The starting design was a 94-residue minibinder modelled against a LamG domain-containing protein from Bacteria candidate phyla. Every structure and outcome described here came from computation, and none was checked in the laboratory.

Target sequence: MQLFGADPSGKRSFQFLWYCSDPSQNRTIFVYSDSMTGFSLKVNQGVLEGWLFDQVSQSGTTQLQAEKWYLIQINTMMIGGWNPTGGPSHDGAYEYWLTMKVYLGGTLELTAQPEQPLSPGIMVPLINNVVTLAGMEGDGFDELRHLKRHLYESEMGDYATFLKQGRVAGKSKGSLGEPGW

Starting binder sequence: EEEEEVVTAVVKLDDEVVLVIEVRRRGGGITITITDIDDDDYDIHIKIRIRKASEDELEFIFIVTITDADDDSSSSSTSVVVVRISLNDNRRRR

The predicted pose of the binder on its target:
């Protein structure tokens, strides 16, 4: 197995607050780039589910609660590119190694990291600049951050405490409401 | 015919567009899409504040902080741009 990426690491991190109006409703809440060629996060049967290229998924374990705010923190990485010996005929293919780690309120919830490269059939930039937050009626979002690096777990924990005590469950006016973490 | 409202705003630094923010409302659901046009070594921090301005109006306040990702400690720069987008649902056709 060989990595053929010549570019800087496609490391990104994202943080946002998400109000889960109803965990029983399956839906996509986050997309980085395109779900076919990137990373997405869904609610599926009451838990978070991370997807890579719409090809591989990993479910979380936390049962989401209705009418709660959650802090979602995500580290993504994509490495790869054209592999001249890739593909079933060994005449070339685009191959990528992807990792997505999703945290709920500073605690690791899921890791999507297949042990084999994925081939989307096209060139995918290692760095893509489109972030989409989506949801159903009643959902909410706040405090989106997008960094061109990974976050350390200590940073995630500190920020989770900060937001919980201030922005979400704080005593001042404008506080959001009930934290789910 | 479609119950969809889309508002787009741009973020500029030095007369150049660096981000495009699109807010889409369809059937009560909200989609926020952020496209980073300038792919330089900047860290982009986008705080999104959403408030209900009235019974039928949502106001989005985007506080966009752009930080030079230069790791040399001799200089660093931070730019802050505030963008406001309002989505109105003034009862259909009345």
């Amino acid at each position: 197995m060989q990595l053929f990426g010549a570019d800087p690491s496609g490391k990104r991190s994202f943080q946002f607050l998400w109000y889960c109006s109803d965990p029983s409703q399956n839906r996509t809440i986050f997309v980085y780039s395109d779900s076919m060629t990137g990373f997405s996060l869904k609610v599926n049967q009451g838990v978070l589910e991370g997807w890579l290229f719409d090809q591989v998924s990993q479910s979380g374990t936390t049962q989401l609660q209705a009418e709660k705010w959650y802090l979602i923190q995500i580290n993504t990485m994509m490495i790869g590119g054209w592999n001249p010996t890739g593909g079933p005929s060994h005449d070339g293919a685009y191959e990528y190694w992807l990792t997505m780690k999703v945290y709920l309120g500073g605690t690791l919830e899921l890791t999507a990291q297949p042990e084999q490269p994925l081939s989307p059939g096209i060139m995918v930039p290692l760095i893509n600049n489109v972030v989409t937050l989506a949801g159903m009626e009643g959902d909410g979002f706040d405090e989106l951050r997008h960094l061109k690096r990974h976050l350390y777990e200590s940073e995630m924990g500190d920020y989770a405490t900060f937001l919980k005590q201030g922005r979400v469950a704080g005593k001042s006016k404008g506080s959001l409401g009930e934290p789910g973490w | 015919e479609e119950e969809e409202e889309v508002v787009t705003a741009v973020v500029k630094l030095d007369d150049e567009v660096v981000l495009v923010i699109e807010v889409r409302r369809r059937g009560g659901g909200i989609t926020i899409t952020i496209t980073d046009i300038d792919d330089d070594d900047y860290d982009i921090h986008i705080k999104i504040r959403i408030r209900k301005a009235s019974e039928d109006e949502l106001e989005f306040i985007f506080i966009v902080t752009i930080t030079d990702a230069d790791d040399d400690s001799s200089s660093s720069s931070t730019s802050v741009v505030v963008v406001r987008i309002s989505l109105n649902d003034n009862r259909r056709r009345r």

The binder lay against the target strand to strand. In its third strand, Ile30, Ile32, Ile34 and Asp36 made backbone hydrogen bonds with target Gly135, Leu133, Val131 and Asn129, respectively. In its fourth, Ile44 and Ile46 paired with target His146 and Leu144. Binder Asp36 and Asp39 formed salt bridges with target Lys148, as did binder Arg49 with target Asp142.

## Round 1: Ile48His

Ile48His scored far below the starting design. The isoleucine, in the fourth strand, had packed against target Asp142, whereas the variant could not be placed reliably. A polar ring may have been a poor substitute for a branched hydrocarbon.

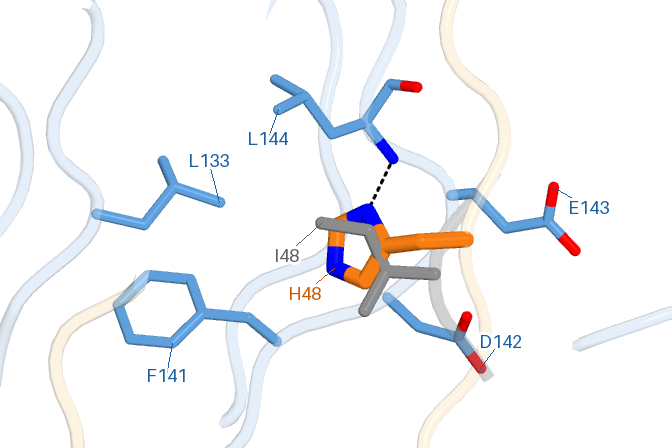
Ile48His near target Phe141, Asp142 and Leu144, with the old side chain gray, the new one orange and target residues blue. The close-ups each come from a single predicted structure, whose polar contacts are dashed; only those that persist from model to model count as bonds in the text.

## Round 2: Asp43Phe and His45Arg

Together, Asp43Phe and His45Arg were predicted to weaken binding greatly. Binder Asp43 had grazed target Lys148, and His45 had rested against target Arg145. No dependable binding mode remained. Repulsion between the arginines was plausible, but neither replacement was tested alone.

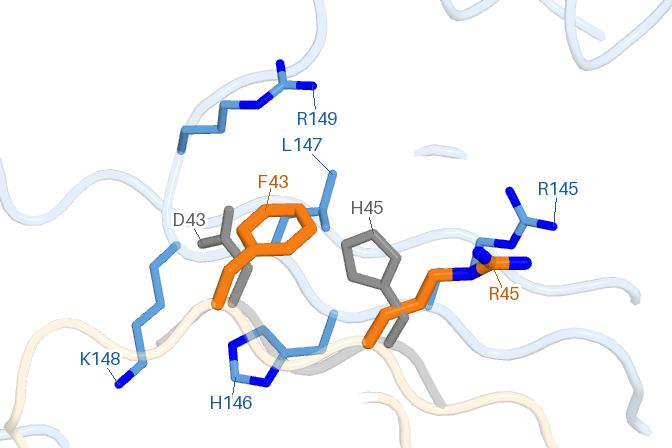
Asp43Phe and His45Arg beside target Arg145 through Arg149.

## Round 3: Thr33Met and Asp38Glu

Thr33Met with Asp38Glu was predicted to be neutral. Methionine exchanged the third-strand threonine's hydrogen bond to target Thr132 for packing on target Val130, perhaps an even trade. The loop glutamate lost aspartate's faint contact with target Lys148. Neither was kept.

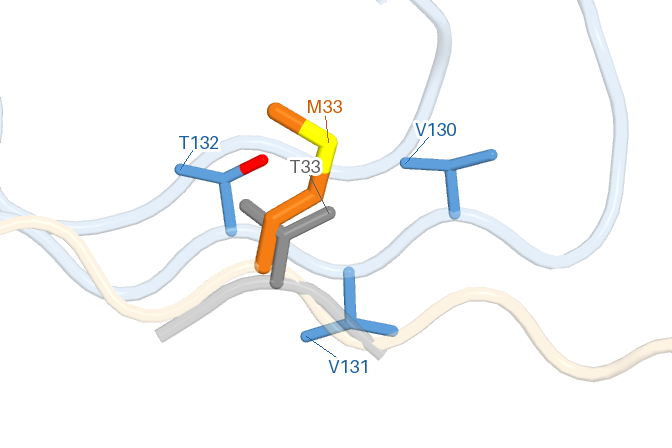
Thr33Met with target Val130, Val131 and Thr132.

## Round 4: Gly27Lys and Thr31Arg

Gly27Lys and Thr31Arg ranked level with the incumbent, which stayed. The loop glycine had brushed target Glu137, but lysine found no lasting partner despite its opposite charge. Arginine packed on target Thr132, which the third-strand threonine had only skimmed, without a net benefit for the pair.

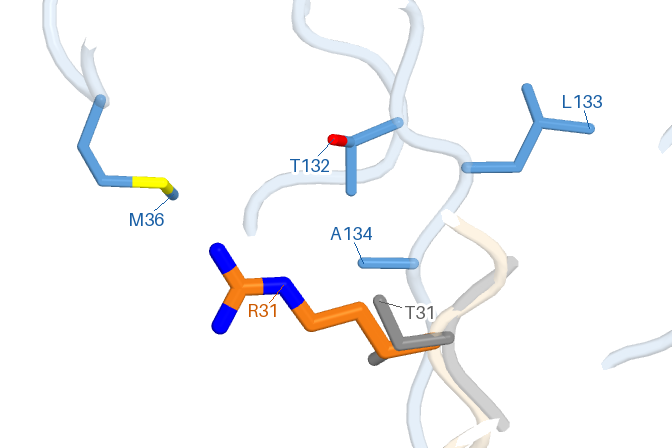
Thr31Arg near target Met36, Thr132, Leu133 and Ala134.

## Round 5: Ile30Val

Ile30Val was strongly deleterious in the model. The isoleucine had paired with target Gly135 through its backbone, and the variant's placement was uncertain. Valine offers the same backbone groups, so the contacts did not explain the loss.

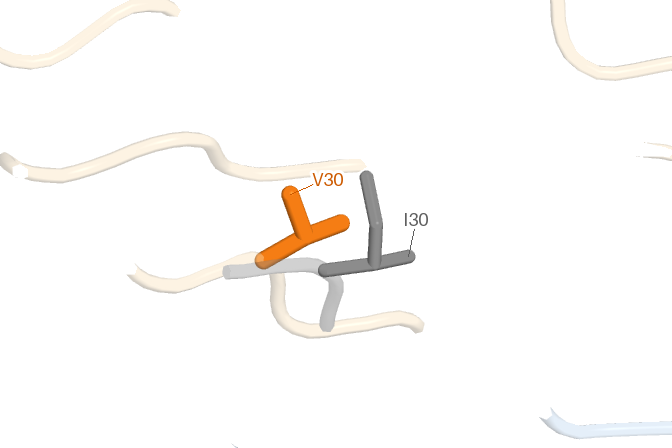
Ile30Val, with no target residue close enough to be drawn.

## Round 6: Ile34Glu and Asp43Gln

The combination of Ile34Glu and Asp43Gln ranked far worse. Binder Ile34 had paired with target Val131, while Asp43 had scarcely reached target Lys148. The variant had no convincing docked position. A charge beside hydrophobic target residues may have been costly, although the glutamine could also have contributed.

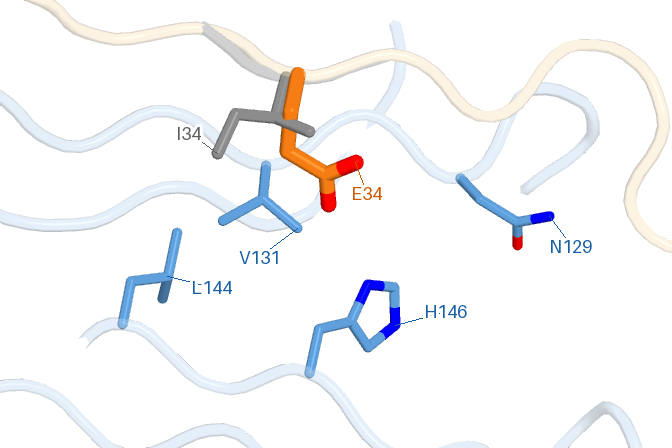
Ile34Glu among target Asn129, Val131, Leu144 and His146.

## Round 7: Lys47Val

Lys47Val was expected to hurt. The fourth-strand lysine had only just reached target Glu143. Valine packed on target Glu143 and Arg145 and made a backbone hydrogen bond with target Leu144. These added contacts did not account for the decline, though removing a positive charge near the glutamate might have.

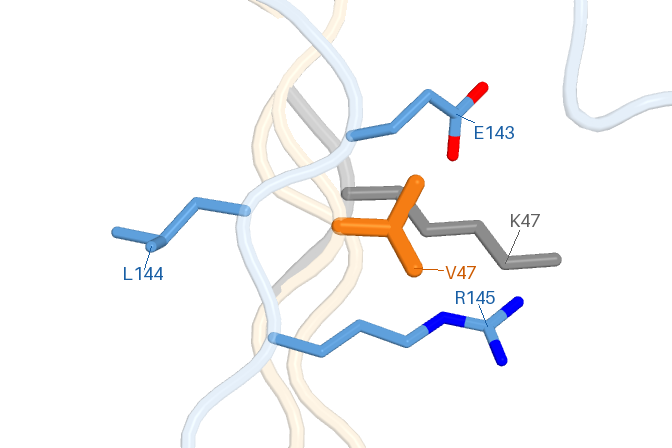
Lys47Val facing target Glu143, Leu144 and Arg145.

## Round 8: Ile48Leu

Ile48Leu fell far below the incumbent. Isoleucine's packing on target Asp142 gave way to an unresolved binding mode. Since both histidine and the equally hydrophobic leucine did poorly, the position probably depended on isoleucine's shape, including the branch near the backbone that favors strands.

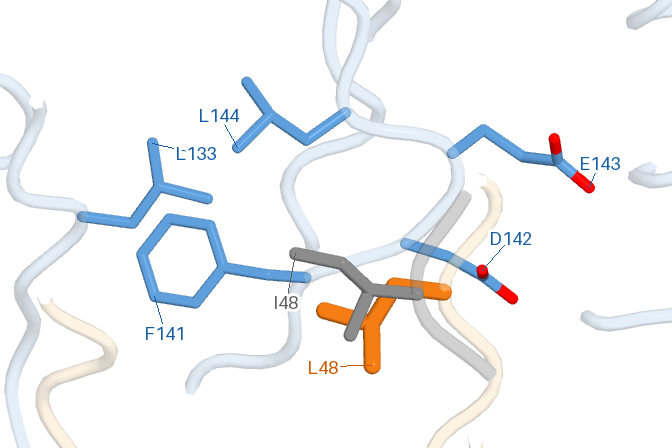
Ile48Leu laid onto the earlier design's pose, near target Leu133 and Phe141 through Leu144.

## Round 9: Thr31Ala

Thr31Ala was predicted to strengthen binding and became the incumbent. Threonine had loosely touched target Thr132 through Ala134, whereas alanine packed on Ala134. Binder Arg25 gained a salt bridge with target Glu137 and binder Ile46 packed on target Leu144, although binder Asp36 lost its bridge to target Lys148. The smaller side chain may have let the strands settle, even though the earlier arginine pair showed that bulk could be tolerated here.

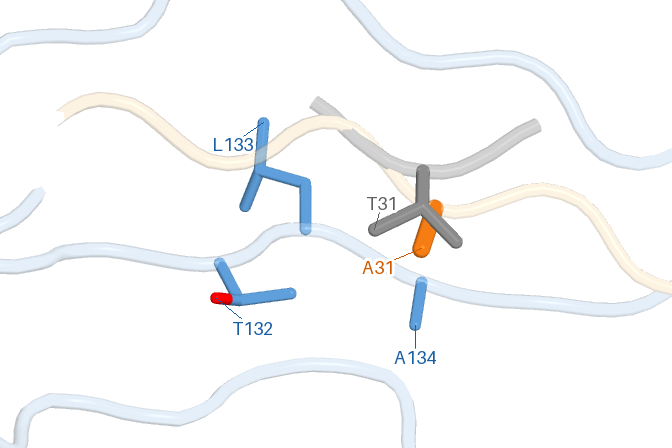
Thr31Ala beside target Thr132, Leu133 and Ala134.

## Round 10: His45Tyr

His45Tyr scored below the new incumbent. In that design, histidine had hydrogen-bonded to target Glu143 and packed on it and target Arg145. Tyrosine packed on target Leu147 instead, and the binder shifted, with its Ile46 losing backbone bonds to target Glu143 and Leu144. The larger ring apparently disturbed the strand alignment.

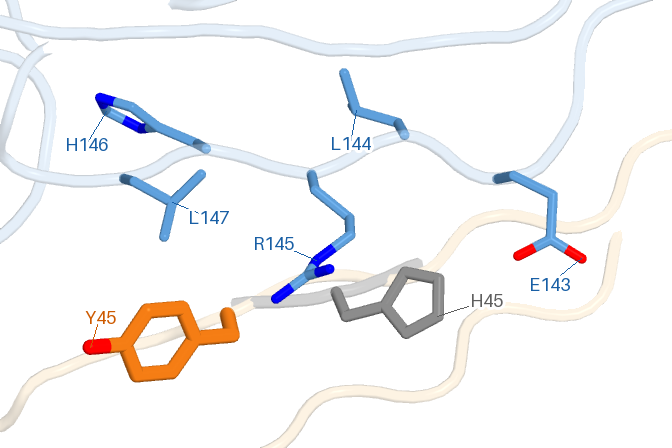
His45Tyr alongside target Glu143 through Leu147.

## Round 11: Asp39Gln and Ile48Phe

Asp39Gln with Ile48Phe was expected to hurt severely. The loop aspartate had made a backbone hydrogen bond to target Lys148, while the isoleucine had packed on target Phe141 and bonded through the backbone to target Asp142. The new complex was poorly defined. This fitted the earlier sensitivity of position 48, without isolating it.

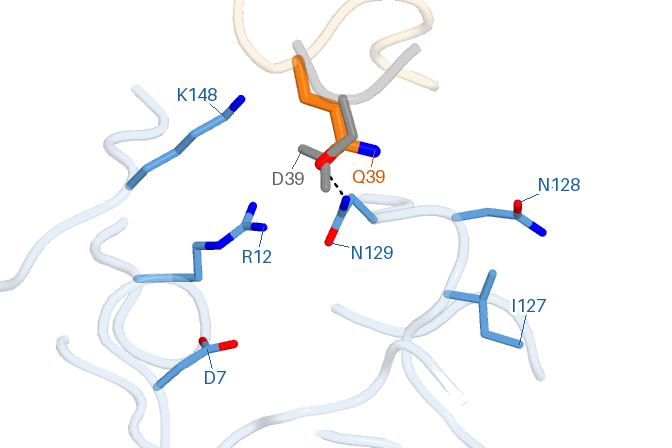
Asp39Gln near target Arg12, Asn129 and Lys148.

## Round 12: Ile46Lys

A large drop in rank followed Ile46Lys. Isoleucine had paired with target Glu143 and Leu144 and packed on the leucine, but the variant had no trustworthy placement. A flexible, charged side chain probably could not reproduce that hydrophobic fit.

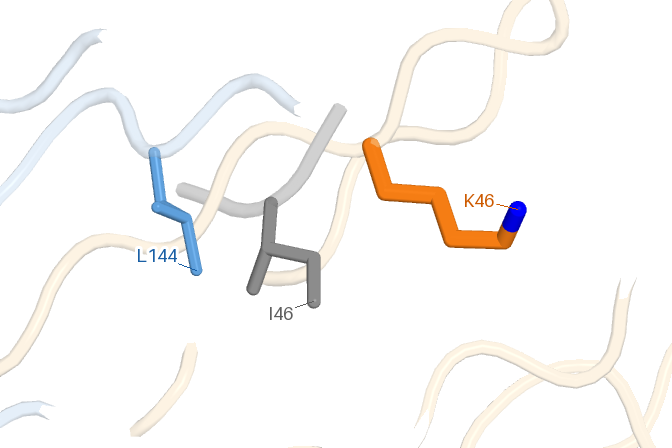
Ile46Lys next to target Leu144.

## Round 13: Lys47Arg and Leu58Asn

Lys47Arg and Leu58Asn together ranked much worse. Arginine kept lysine's packing on target Glu143 and added a salt bridge, while asparagine, in the fifth strand, lost leucine's slight contact with target Glu137. Binder His45 lost its hold on target Glu143, and binder Ile48 left target Phe141. Arginine may have competed with histidine, or asparagine may have unsettled the fold.

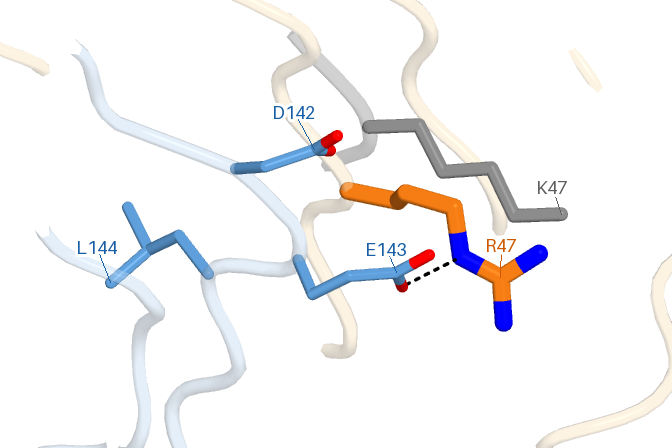
Lys47Arg with target Asp142, Glu143 and Leu144.

## Round 14: Asp39Ser and Ile44Arg

Asp39Ser plus Ile44Arg was predicted to be deleterious. Serine kept the backbone bond to target Lys148 and added contacts with target Arg12 and Asn129. Arginine lost isoleucine's pairing with target His146 and merely grazed target Lys148. The binder shifted and its bonds to target Glu137 broke, suggesting that gains at one end of the interface cost the other.

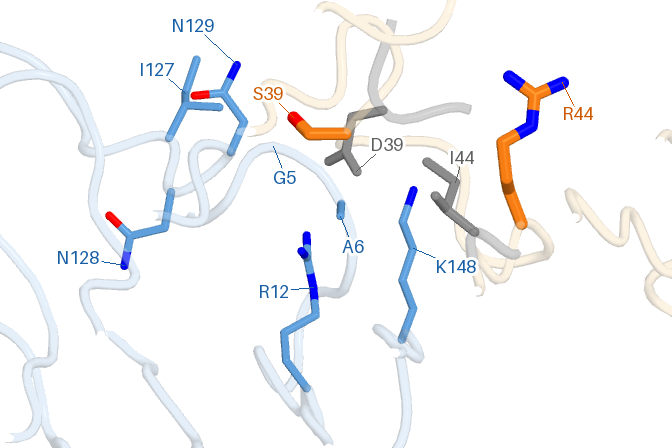
Asp39Ser and Ile44Arg near target Arg12, Asn129 and Lys148.

## Round 15: Ile46Val

Ile46Val scored far below the incumbent. Valine preserved the backbone bonds to target Glu143 and Leu144 but no longer packed on the leucine, and binder Asp39 lost its bond to target Lys148. As with lysine, the result suggested that isoleucine's hydrophobic reach mattered.

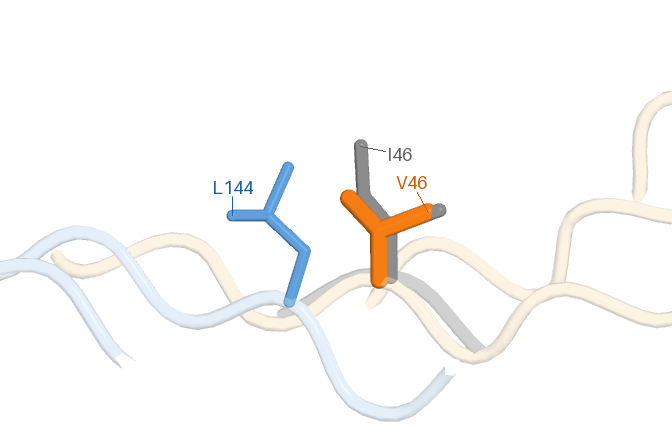
Ile46Val opposite target Leu144.

## Round 16: Gly28Ser

Gly28Ser made essentially no predicted difference and was not retained. Serine maintained the loop glycine's backbone hydrogen bond with target Glu137, and binder Asp36 regained its salt bridge with target Lys148. The loop seemed to have room for a small side chain.

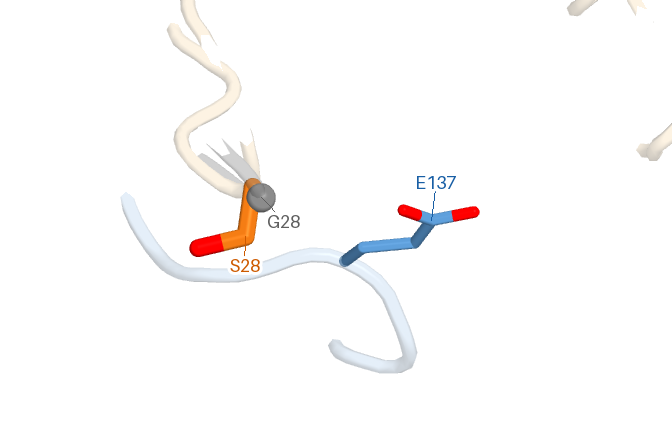
Gly28Ser beside target Glu137.

## Round 17: Gly28Phe

Gly28Phe was predicted to weaken binding. The backbone bond with target Glu137 survived, but binder Arg25 lost its salt bridge to that residue. Unlike serine, the bulky ring may have crowded the ion pair.

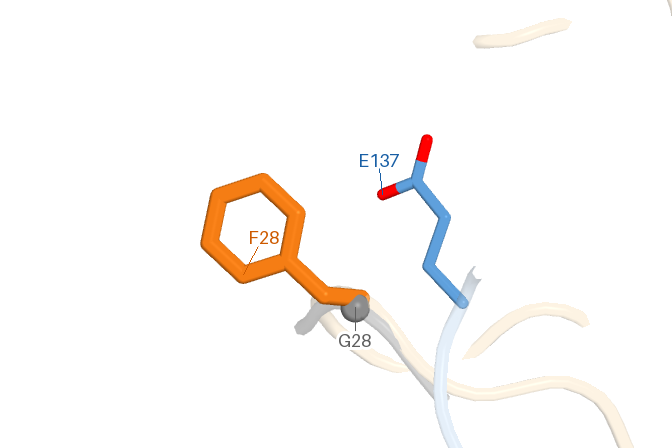
Gly28Phe beside target Glu137.

## Round 18: Gly29Ile and Ile44Tyr

Gly29Ile with Ile44Tyr scored above the incumbent and replaced it. Isoleucine packed on target Gly135 and Met136, which the third-strand glycine had scarcely contacted. Tyrosine kept the backbone pairing with target His146, added a further hydrogen bond to it, and packed on it and target Leu144. Binder Asp36, Tyr42 and Asp43 also gained bonds to target Lys148. Both replacements plausibly filled unused space, but their contributions were not separated.

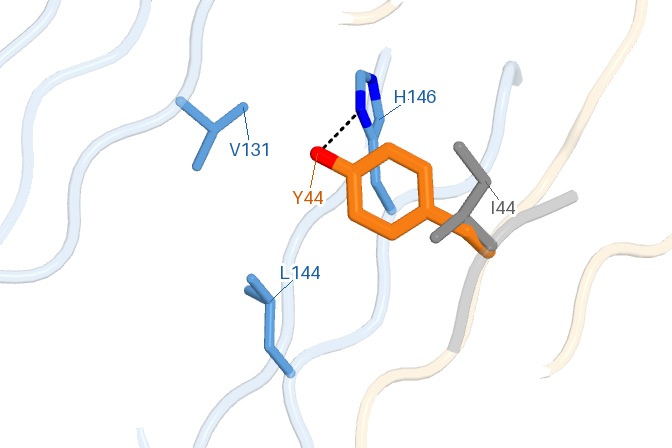
Ile44Tyr with target Val131, Leu144 and His146.

## What the target wanted

The best design carried Gly29Ile, Thr31Ala and Ile44Tyr. It ranked far better than the start, with a confidently predicted interface.

Final binder sequence: EEEEEVVTAVVKLDDEVVLVIEVRRRGGIIAITITDIDDDDYDYHIKIRIRKASEDELEFIFIVTITDADDDSSSSSTSVVVVRISLNDNRRRR

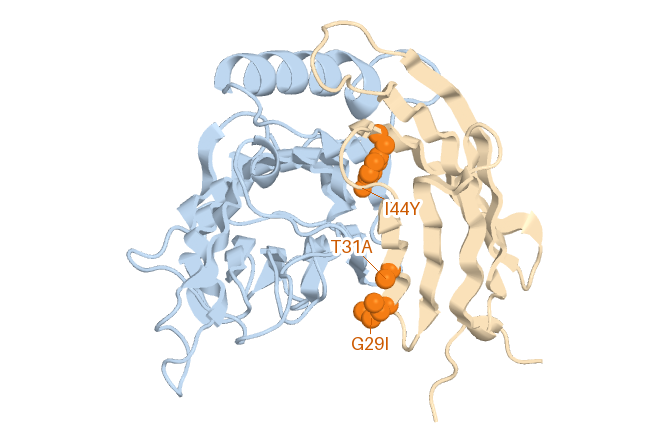
The final complex, with the target pale blue, the binder pale orange and the side chains that differ from the start as orange spheres.

The predictions favored backbone pairing of binder positions 28 to 36 along target Glu137 to Asn129, and positions 44 to 48 along target His146 to Asp142. Isoleucine was preferred at binder positions 30, 46 and 48, where even close relatives fared badly, and probably at 34. Alanine suited position 31, histidine 45 and lysine 47, while glycine or serine fitted 28. Isoleucine at 29 and tyrosine at 44 were favored as a pair. Around these strands, binder Arg25, Asp36, Asp39 and Arg49 complemented target Glu137, Lys148, Arg12 and Asp142, respectively, although Arg49 also lay near the like-charged target Arg167.

The models argued against shortening or reshaping the key isoleucines, putting charges in their place, adding a bulky ring at position 28, or shifting the paired strands. Extra contacts alone did not guarantee a gain, and the favored changes added packing while preserving the strand alignment.